Engineer: The target is a YbaB/EbfC family nucleoid-associated protein from Micromonosporaceae. Its site is a mostly helical surface, with nonpolar residues among polar and charged ones.

The target sequence is: MSINQEQLNHLRQQALALQAEVANVQEAMNATEVTGVAADGQVTVTMTAAGEFLSVHLDPNVLEDNPADEVEALILAALRDATAQLKDHAAQRTGAISSVLDRLRAS

The starting minibinder is: DEESEEEEEEEKEEVEELLEQIIRMFGFLARFFGNFGDDETTDFFRRIYEFFMELLEDLAELVDDEEAEEIERVKEAIEEEYEEFLEARRR

This is the structural model for those sequences.
């Protein structure tokens, strides 16, 4: 194996190590569900950490007790709560990728 | 000769596979970090960009002129995507 082939293999292994972590992050985000809540859980929105919306649930009392504009505000509040949880998951996954990147740059 | 041609073709395939892999990873990471608009994730993605550009420069030193030209085209594509990422941040 020539020196160029050893260096090529080294570059390939660096790319593969990063790819493995990227794939782990993508799978983890697709598999993680977050639920945003409003009105003490009477309004909920569920989505994956990758941003796929799964469901919206409204307690029947919400529709009975509130005009449409208040229901709209509650749904938006639940969406914002879900989005805040997505940021937490993204921050956690950024750390994992950063750790791999730091290791590859040090070597 | 036939042995030399086989080794050259294998190396070329390995380089092409690596380039495709880099393009796919960078595209995913750009979209992933593009969903978050804070300064910390922007700085982190800049580090990823620099890592891939350095890797591509190192790779270009190991290959023939034809492959080096392809690597340069990949670098330009990644630079363009990175600039688009930065533009989205300023909005």
């Amino acid at each position: 194996m020539s020196i160029n082939q050893e260096q090529l293999n080294h570059l390939r292994q660096q790319a593969l190590a990063l790819q493995a972590e990227v794939a782990n992050v993508q799978e983890a985000m697709n598999a993680t569900e977050v639920t945003g809540v409003a009105a003490d859980g009477q309004v909920t929105v569920t989505m994956t950490a990758a941003g796929e919306f799964l469901s919206v649930h409204l307690d029947p009392n919400v529709l009975e007790d509130n005009p449409a504009d208040e229901v709209e505000a509650l749904i938006l509040a639940a969406l914002r709560d879900a989005t805040a949880q997505l940021k937490d998951h993204a921050a956690q996954r950024t750390g994992a990728i950063s750790s791999v990147l730091d290791r590859l740059r040090a070597s | 000769d036939e042995e030399s041609e086989e080794e050259e073709e294998e190396e070329k395939e390995e380089v092409e596979e690596l380039l495709e892999q880099i393009i796919r990873m960078f595209g995913f990471l750009a979209r992933f970090f593009g969903n978050f608009g804070d300064d910390e994730t922007t700085d982190f993605f800049r580090r990823i960009y620099e890592f891939f550009m350095e890797l591509l420069e190192d790779l270009a030193e190991l290959v023939d002129d034809e492959e080096a030209e392809e690597i340069e085209r990949v670098k330009e594509a990644i630079e363009e995507e990175y600039e688009e990422f930065l533009e989205a941040r300023r909005r």

Analyst: Two binder helices meet that site. Every structure and effect we discuss is a computational prediction about the interface, not a measurement. Each design is compared with its parent, the best design so far.

Engineer: Take E14Y with L59Y. Binder E14, in helix 1, hydrogen-bonds to target Q5 and forms a salt bridge with R12. Binder L59, in helix 2, rests against target L11.

Analyst: Predicted binding is weaker. Y14 only leans on target R12, while Y59 contacts target L8 and L11 and hydrogen-bonds to the L8 backbone. Binder V15, L18 and Q21 lose interactions, so the rings may disturb the fit, though neither can be blamed alone.

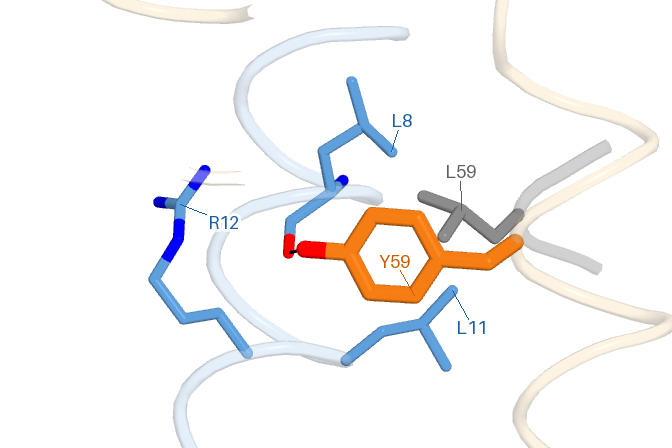
L59Y beside target L8, L11 and R12, with the old side chain gray, the new one orange and target residues blue. Dashes in these pictures mark polar contacts in a single prediction; the text counts only contacts that most of the models share.

Engineer: What about E54Q, in helix 2? The glutamate just grazes target R105.

Analyst: The predicted effect is neutral, so the parent stays. Q54 makes no lasting contact, suggesting this charge contributes little.

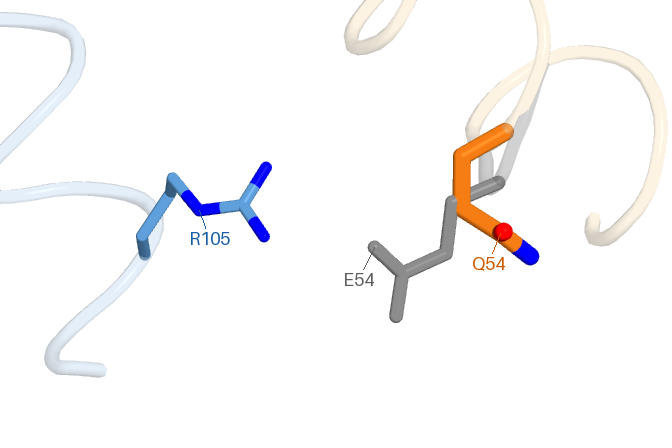
E54Q near target R105.

Engineer: And E11P in helix 1 with L55K in helix 2? The old residues brush target L8 and L11, respectively.

Analyst: Together they have a negative predicted effect. P11 has no stable contact, K55 lies against target L11, and binder Q21, F51 and D58 lose packing. Proline may distort the helix, or lysine may be poorly suited to its nonpolar neighbor.

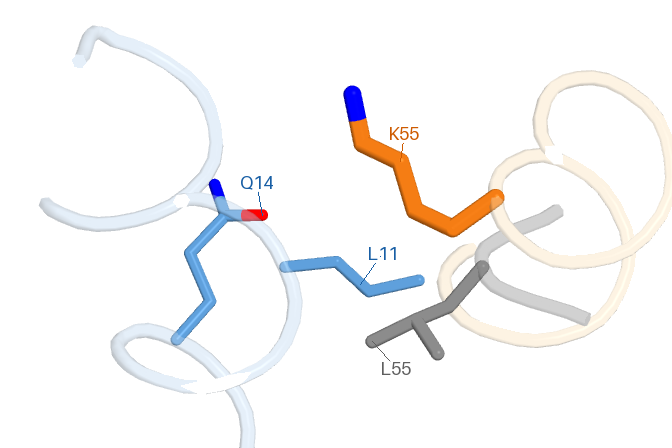
L55K beside target L11 and Q14.

Engineer: Consider E17D with D58H. Binder E17, in helix 1, has no regular partner, and D58, in helix 2, sits against target L11.

Analyst: Predicted binding is about the same. D17 stays free and H58 keeps the leucine contact. Elsewhere, a new contact from binder F32 to target R93 may offset losses at binder V15 and Q21.

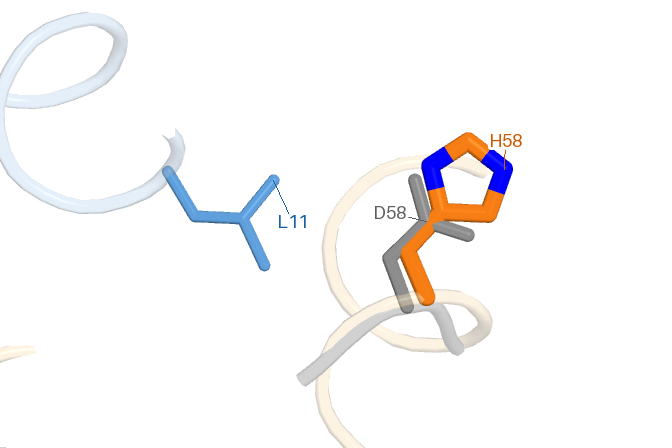
D58H beside target L11.

Engineer: E14R reverses the charge of the residue bonded to target Q5 and R12. What happens?

Analyst: Predicted binding hardly moves. R14 only skims target Q5, and binder L62 loses target N4. The original salt bridge therefore seems dispensable.

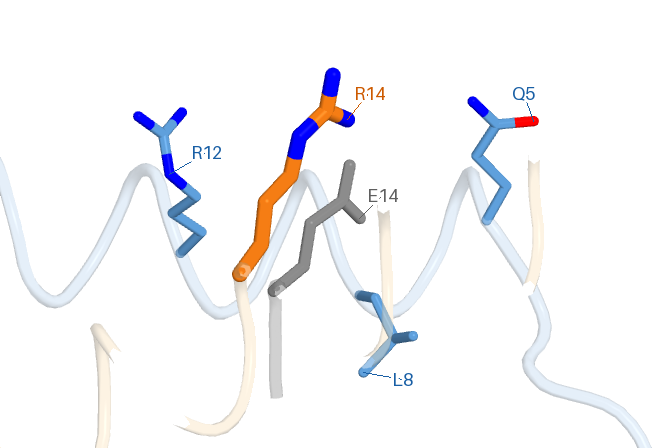
E14R with target Q5, L8 and R12.

Engineer: How about L18Y? This binder leucine, in helix 1, lies against target R12.

Analyst: The predicted effect is strongly negative. No reliable binding pose emerges, so the new contacts are unknown. Tyrosine may be too bulky for the space against the target helix.

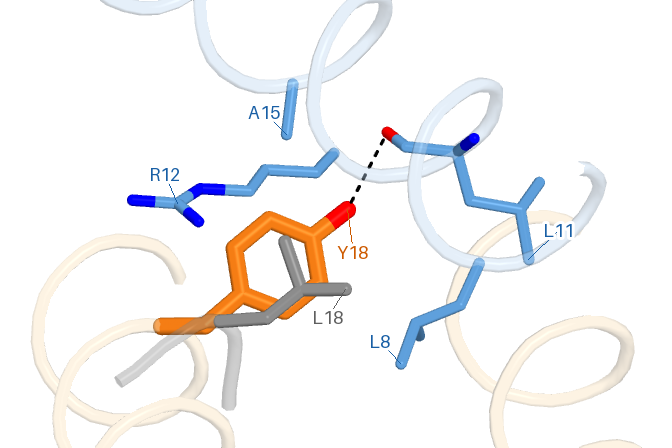
L18Y among target L8, L11, R12 and A15.

Engineer: Now F44L with F51Q, both in helix 2. F44 covers target T94, I97, S98 and L101, and F51 meets target L18, L101, L104 and R105.

Analyst: Predicted binding is much weaker, and the binder cannot be placed with confidence. Removing both rings probably strips away important hydrophobic packing, although their shares cannot be separated here.

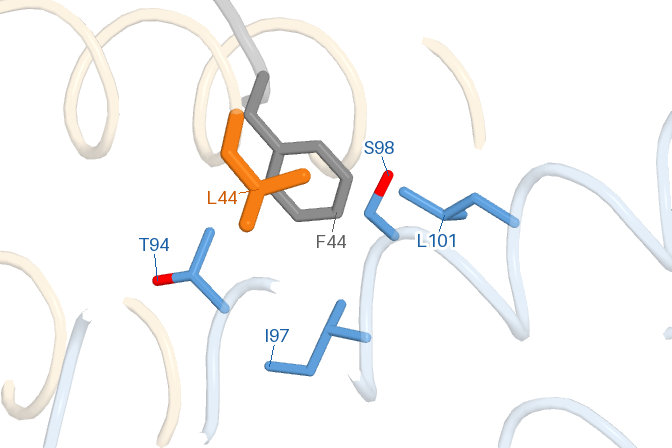
F44L with target T94, I97, S98 and L101.

Engineer: What of L18F with R47Q? Binder L18 touches target R12, while R47, in helix 2, hydrogen-bonds to target S98 and pairs with D102.

Analyst: This design has a large negative predicted effect, and its pose is uncertain. Crowding by the ring, loss of the salt bridge, or both could be responsible.

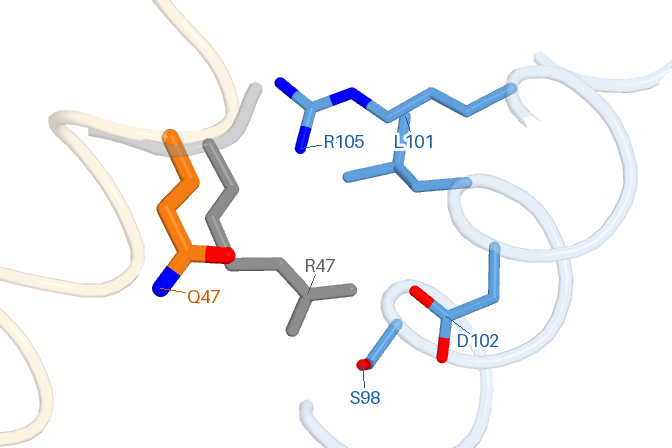
R47Q near target S98, L101, D102 and R105.

Engineer: E50W replaces a helix 2 glutamate that scarcely reaches target R105. How does it fare?

Analyst: Predicted binding is essentially unchanged. W50 finds no steady partner, and binder Q21 loses its hydrogen bond to target Q19. The ring probably lies too far toward the rim to be buried.

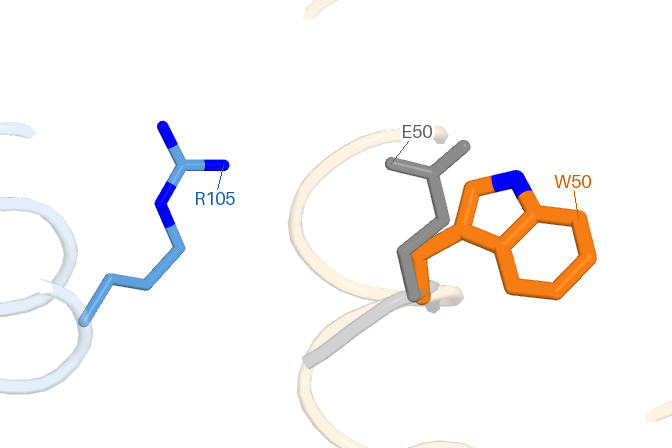
E50W near target R105.

Engineer: And L18Y with E54S? The leucine contacts target R12, and the glutamate lightly touches target R105.

Analyst: Far weaker binding is predicted, with no dependable pose. L18Y does that alone, so the tyrosine is the likely cause.

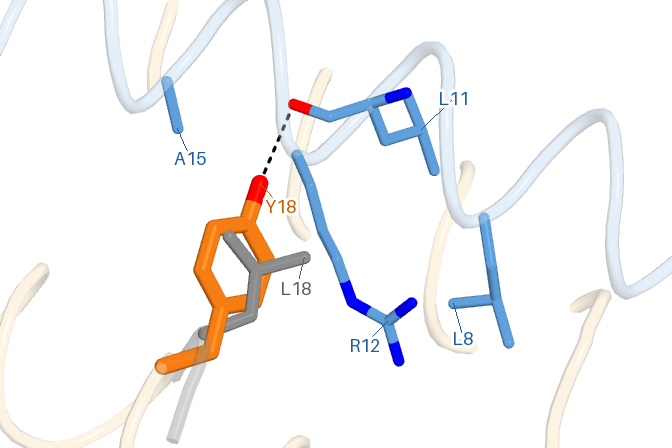
L18Y with target L8, L11, R12 and A15.

Engineer: What about F51G by itself? That ring sits among target L18, L101, L104 and R105.

Analyst: The predicted effect is negative, and the binder's placement becomes unclear. Glycine leaves no side chain to span the two target helices, and it may also loosen the binder's own helix.

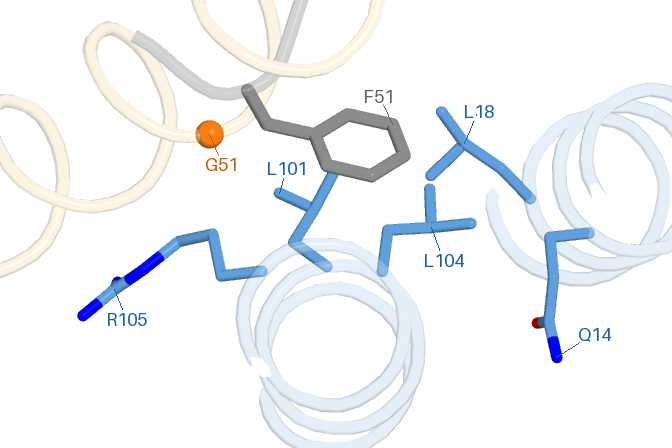
F51G among target Q14, L18, L101, L104 and R105.

Engineer: Then D58W, where the aspartate rests on target L11?

Analyst: Predicted binding is far weaker, without a trustworthy pose to inspect. Since histidine is tolerated here, the trouble is probably tryptophan's size more than the lost charge.

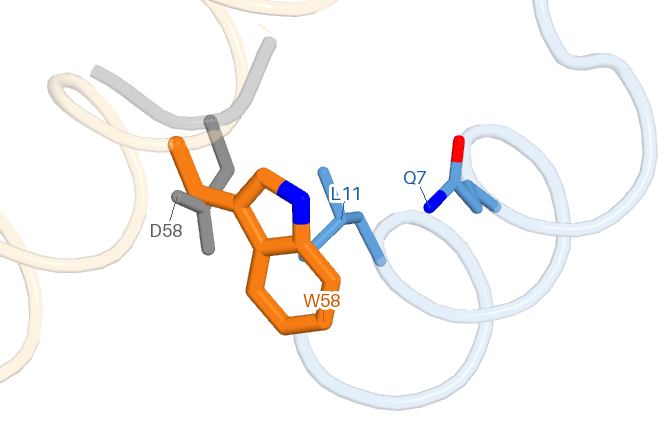
D58W beside target Q7 and L11.

Engineer: T41V changes a helix 2 threonine that grazes target T94. What follows?

Analyst: The predicted effect is positive, and this design becomes the parent. V41 still only grazes target T94, but binder I48 now meets target L101. Binder Q21 loses its hydrogen bond, and F44 leaves target S98. Swapping a hydroxyl for a methyl may suit these nonpolar surroundings, though valine's own contacts don't explain the gain.

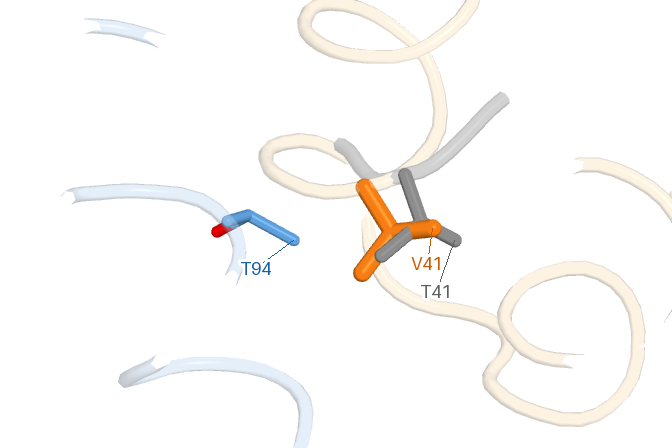
T41V near target T94.

Engineer: On that parent, what does L18A do? The leucine lies against target R12.

Analyst: It makes predicted binding much weaker and leaves the pose unresolved. With both smaller and larger replacements faring badly, this position appears to need leucine's size and shape.

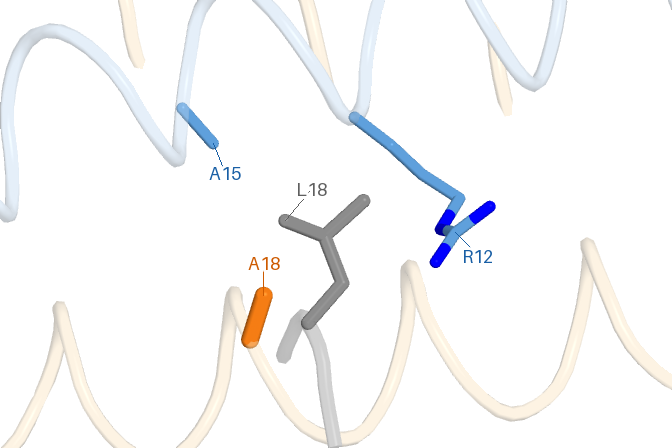
L18A, laid onto the earlier design's pose, beside target R12 and A15.

Engineer: Consider L29I with F51I. Binder L29, in helix 1, touches target V22, and F51 contacts target L18, L101 and L104.

Analyst: The predicted effect is sharply negative, with no convincing pose. Isoleucine branches close to the backbone and lacks phenylalanine's reach, so it could spoil the packing at either position.

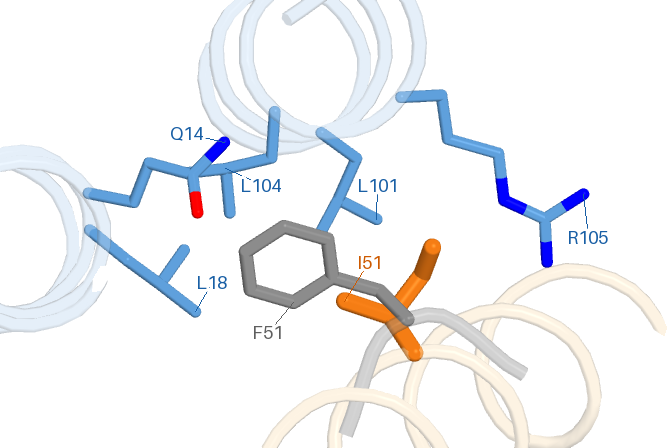
F51I among target Q14, L18, L101, L104 and R105.

Engineer: How about E11F with E40R? In this parent, E11 rests against target L8, while E40, in helix 2, has no consistent contact.

Analyst: Predicted binding is stronger, and both changes join T41V in the parent. F11 spreads over target N4, Q5 and L8. R40 forms a salt bridge with target D88 and touches A91. Binder Q21 regains its hydrogen bond, while F36 loses target K87. Either the added buried surface or the complementary charge could account for the gain.

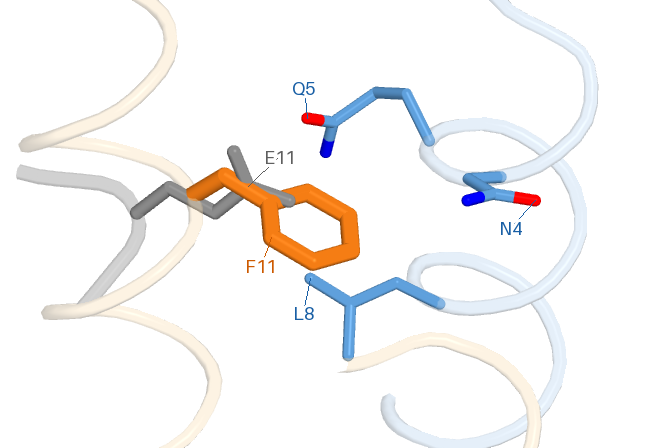
E11F beside target N4, Q5 and L8.

Engineer: And F32Y, in helix 1? The phenylalanine contacts target M29 and A90.

Analyst: This change has a positive predicted effect and is kept. Y32 retains both contacts, adds target V25 and hydrogen-bonds to target R93. Binder F28 gains target V25 and M29, although binder R47 and L62 lose hydrogen bonds. Tyrosine probably fits because its ring preserves the packing while its hydroxyl reaches a polar neighbor.

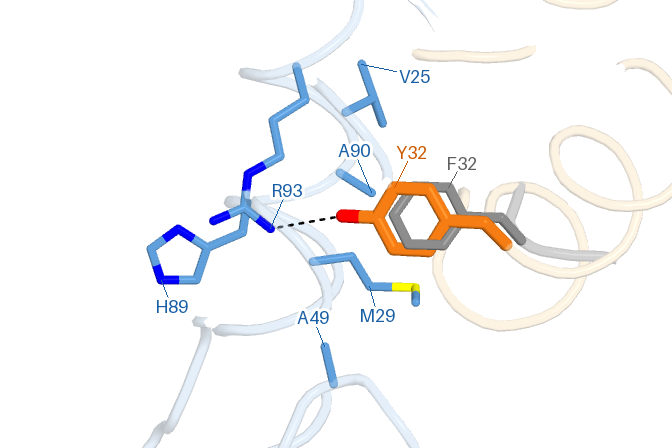
F32Y among target V25, M29, A49, H89, A90 and R93.

Engineer: Which design is best overall?

Analyst: The one carrying E11F, F32Y, E40R and T41V. Its predicted binding is far stronger than the starting design's, and its interface is modelled with confidence.

Its sequence is: DEESEEEEEEFKEEVEELLEQIIRMFGFLARYFGNFGDDRVTDFFRRIYEFFMELLEDLAELVDDEEAEEIERVKEAIEEEYEEFLEARRR

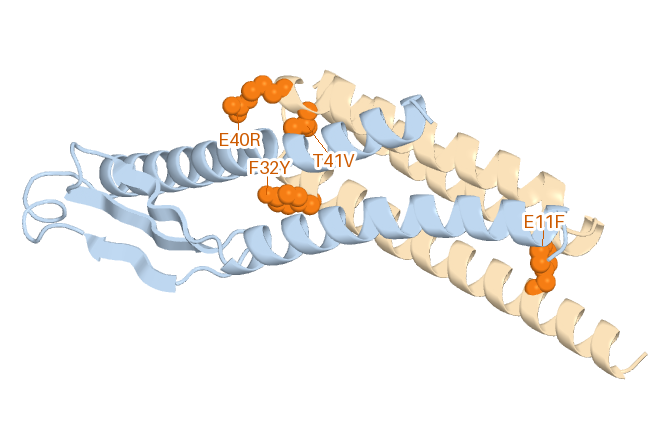
The whole final complex, with the target pale blue, the binder pale orange and the changed side chains as orange spheres.

Engineer: So what does this target want from a binder?

Analyst: The predictions favor a long hydrophobic face across two helices. In binder helix 1, L18 fits against target L11 and R12, while M25, F28 and L29 cover the target stretch from A15 to M29. In helix 2, F44 lies on target T94 and I97, and F51 links target L18 to L101 and L104. Single changes support leucine at binder position 18 most clearly, and every design lacking the ring at 51 fares worse.

Around that core, the predictions favor valine at binder position 41 and tyrosine at 32, within reach of target R93. They also favor, as a pair, phenylalanine at 11 over target L8 and arginine at 40 opposite target D88.

They disfavor aromatic rings or alanine at binder position 18, tryptophan at 58, and the combinations E14Y with L59Y and E11P with L55K. Binder positions 17, 50 and 54 appear tolerant, with little predicted gain from the changes made there.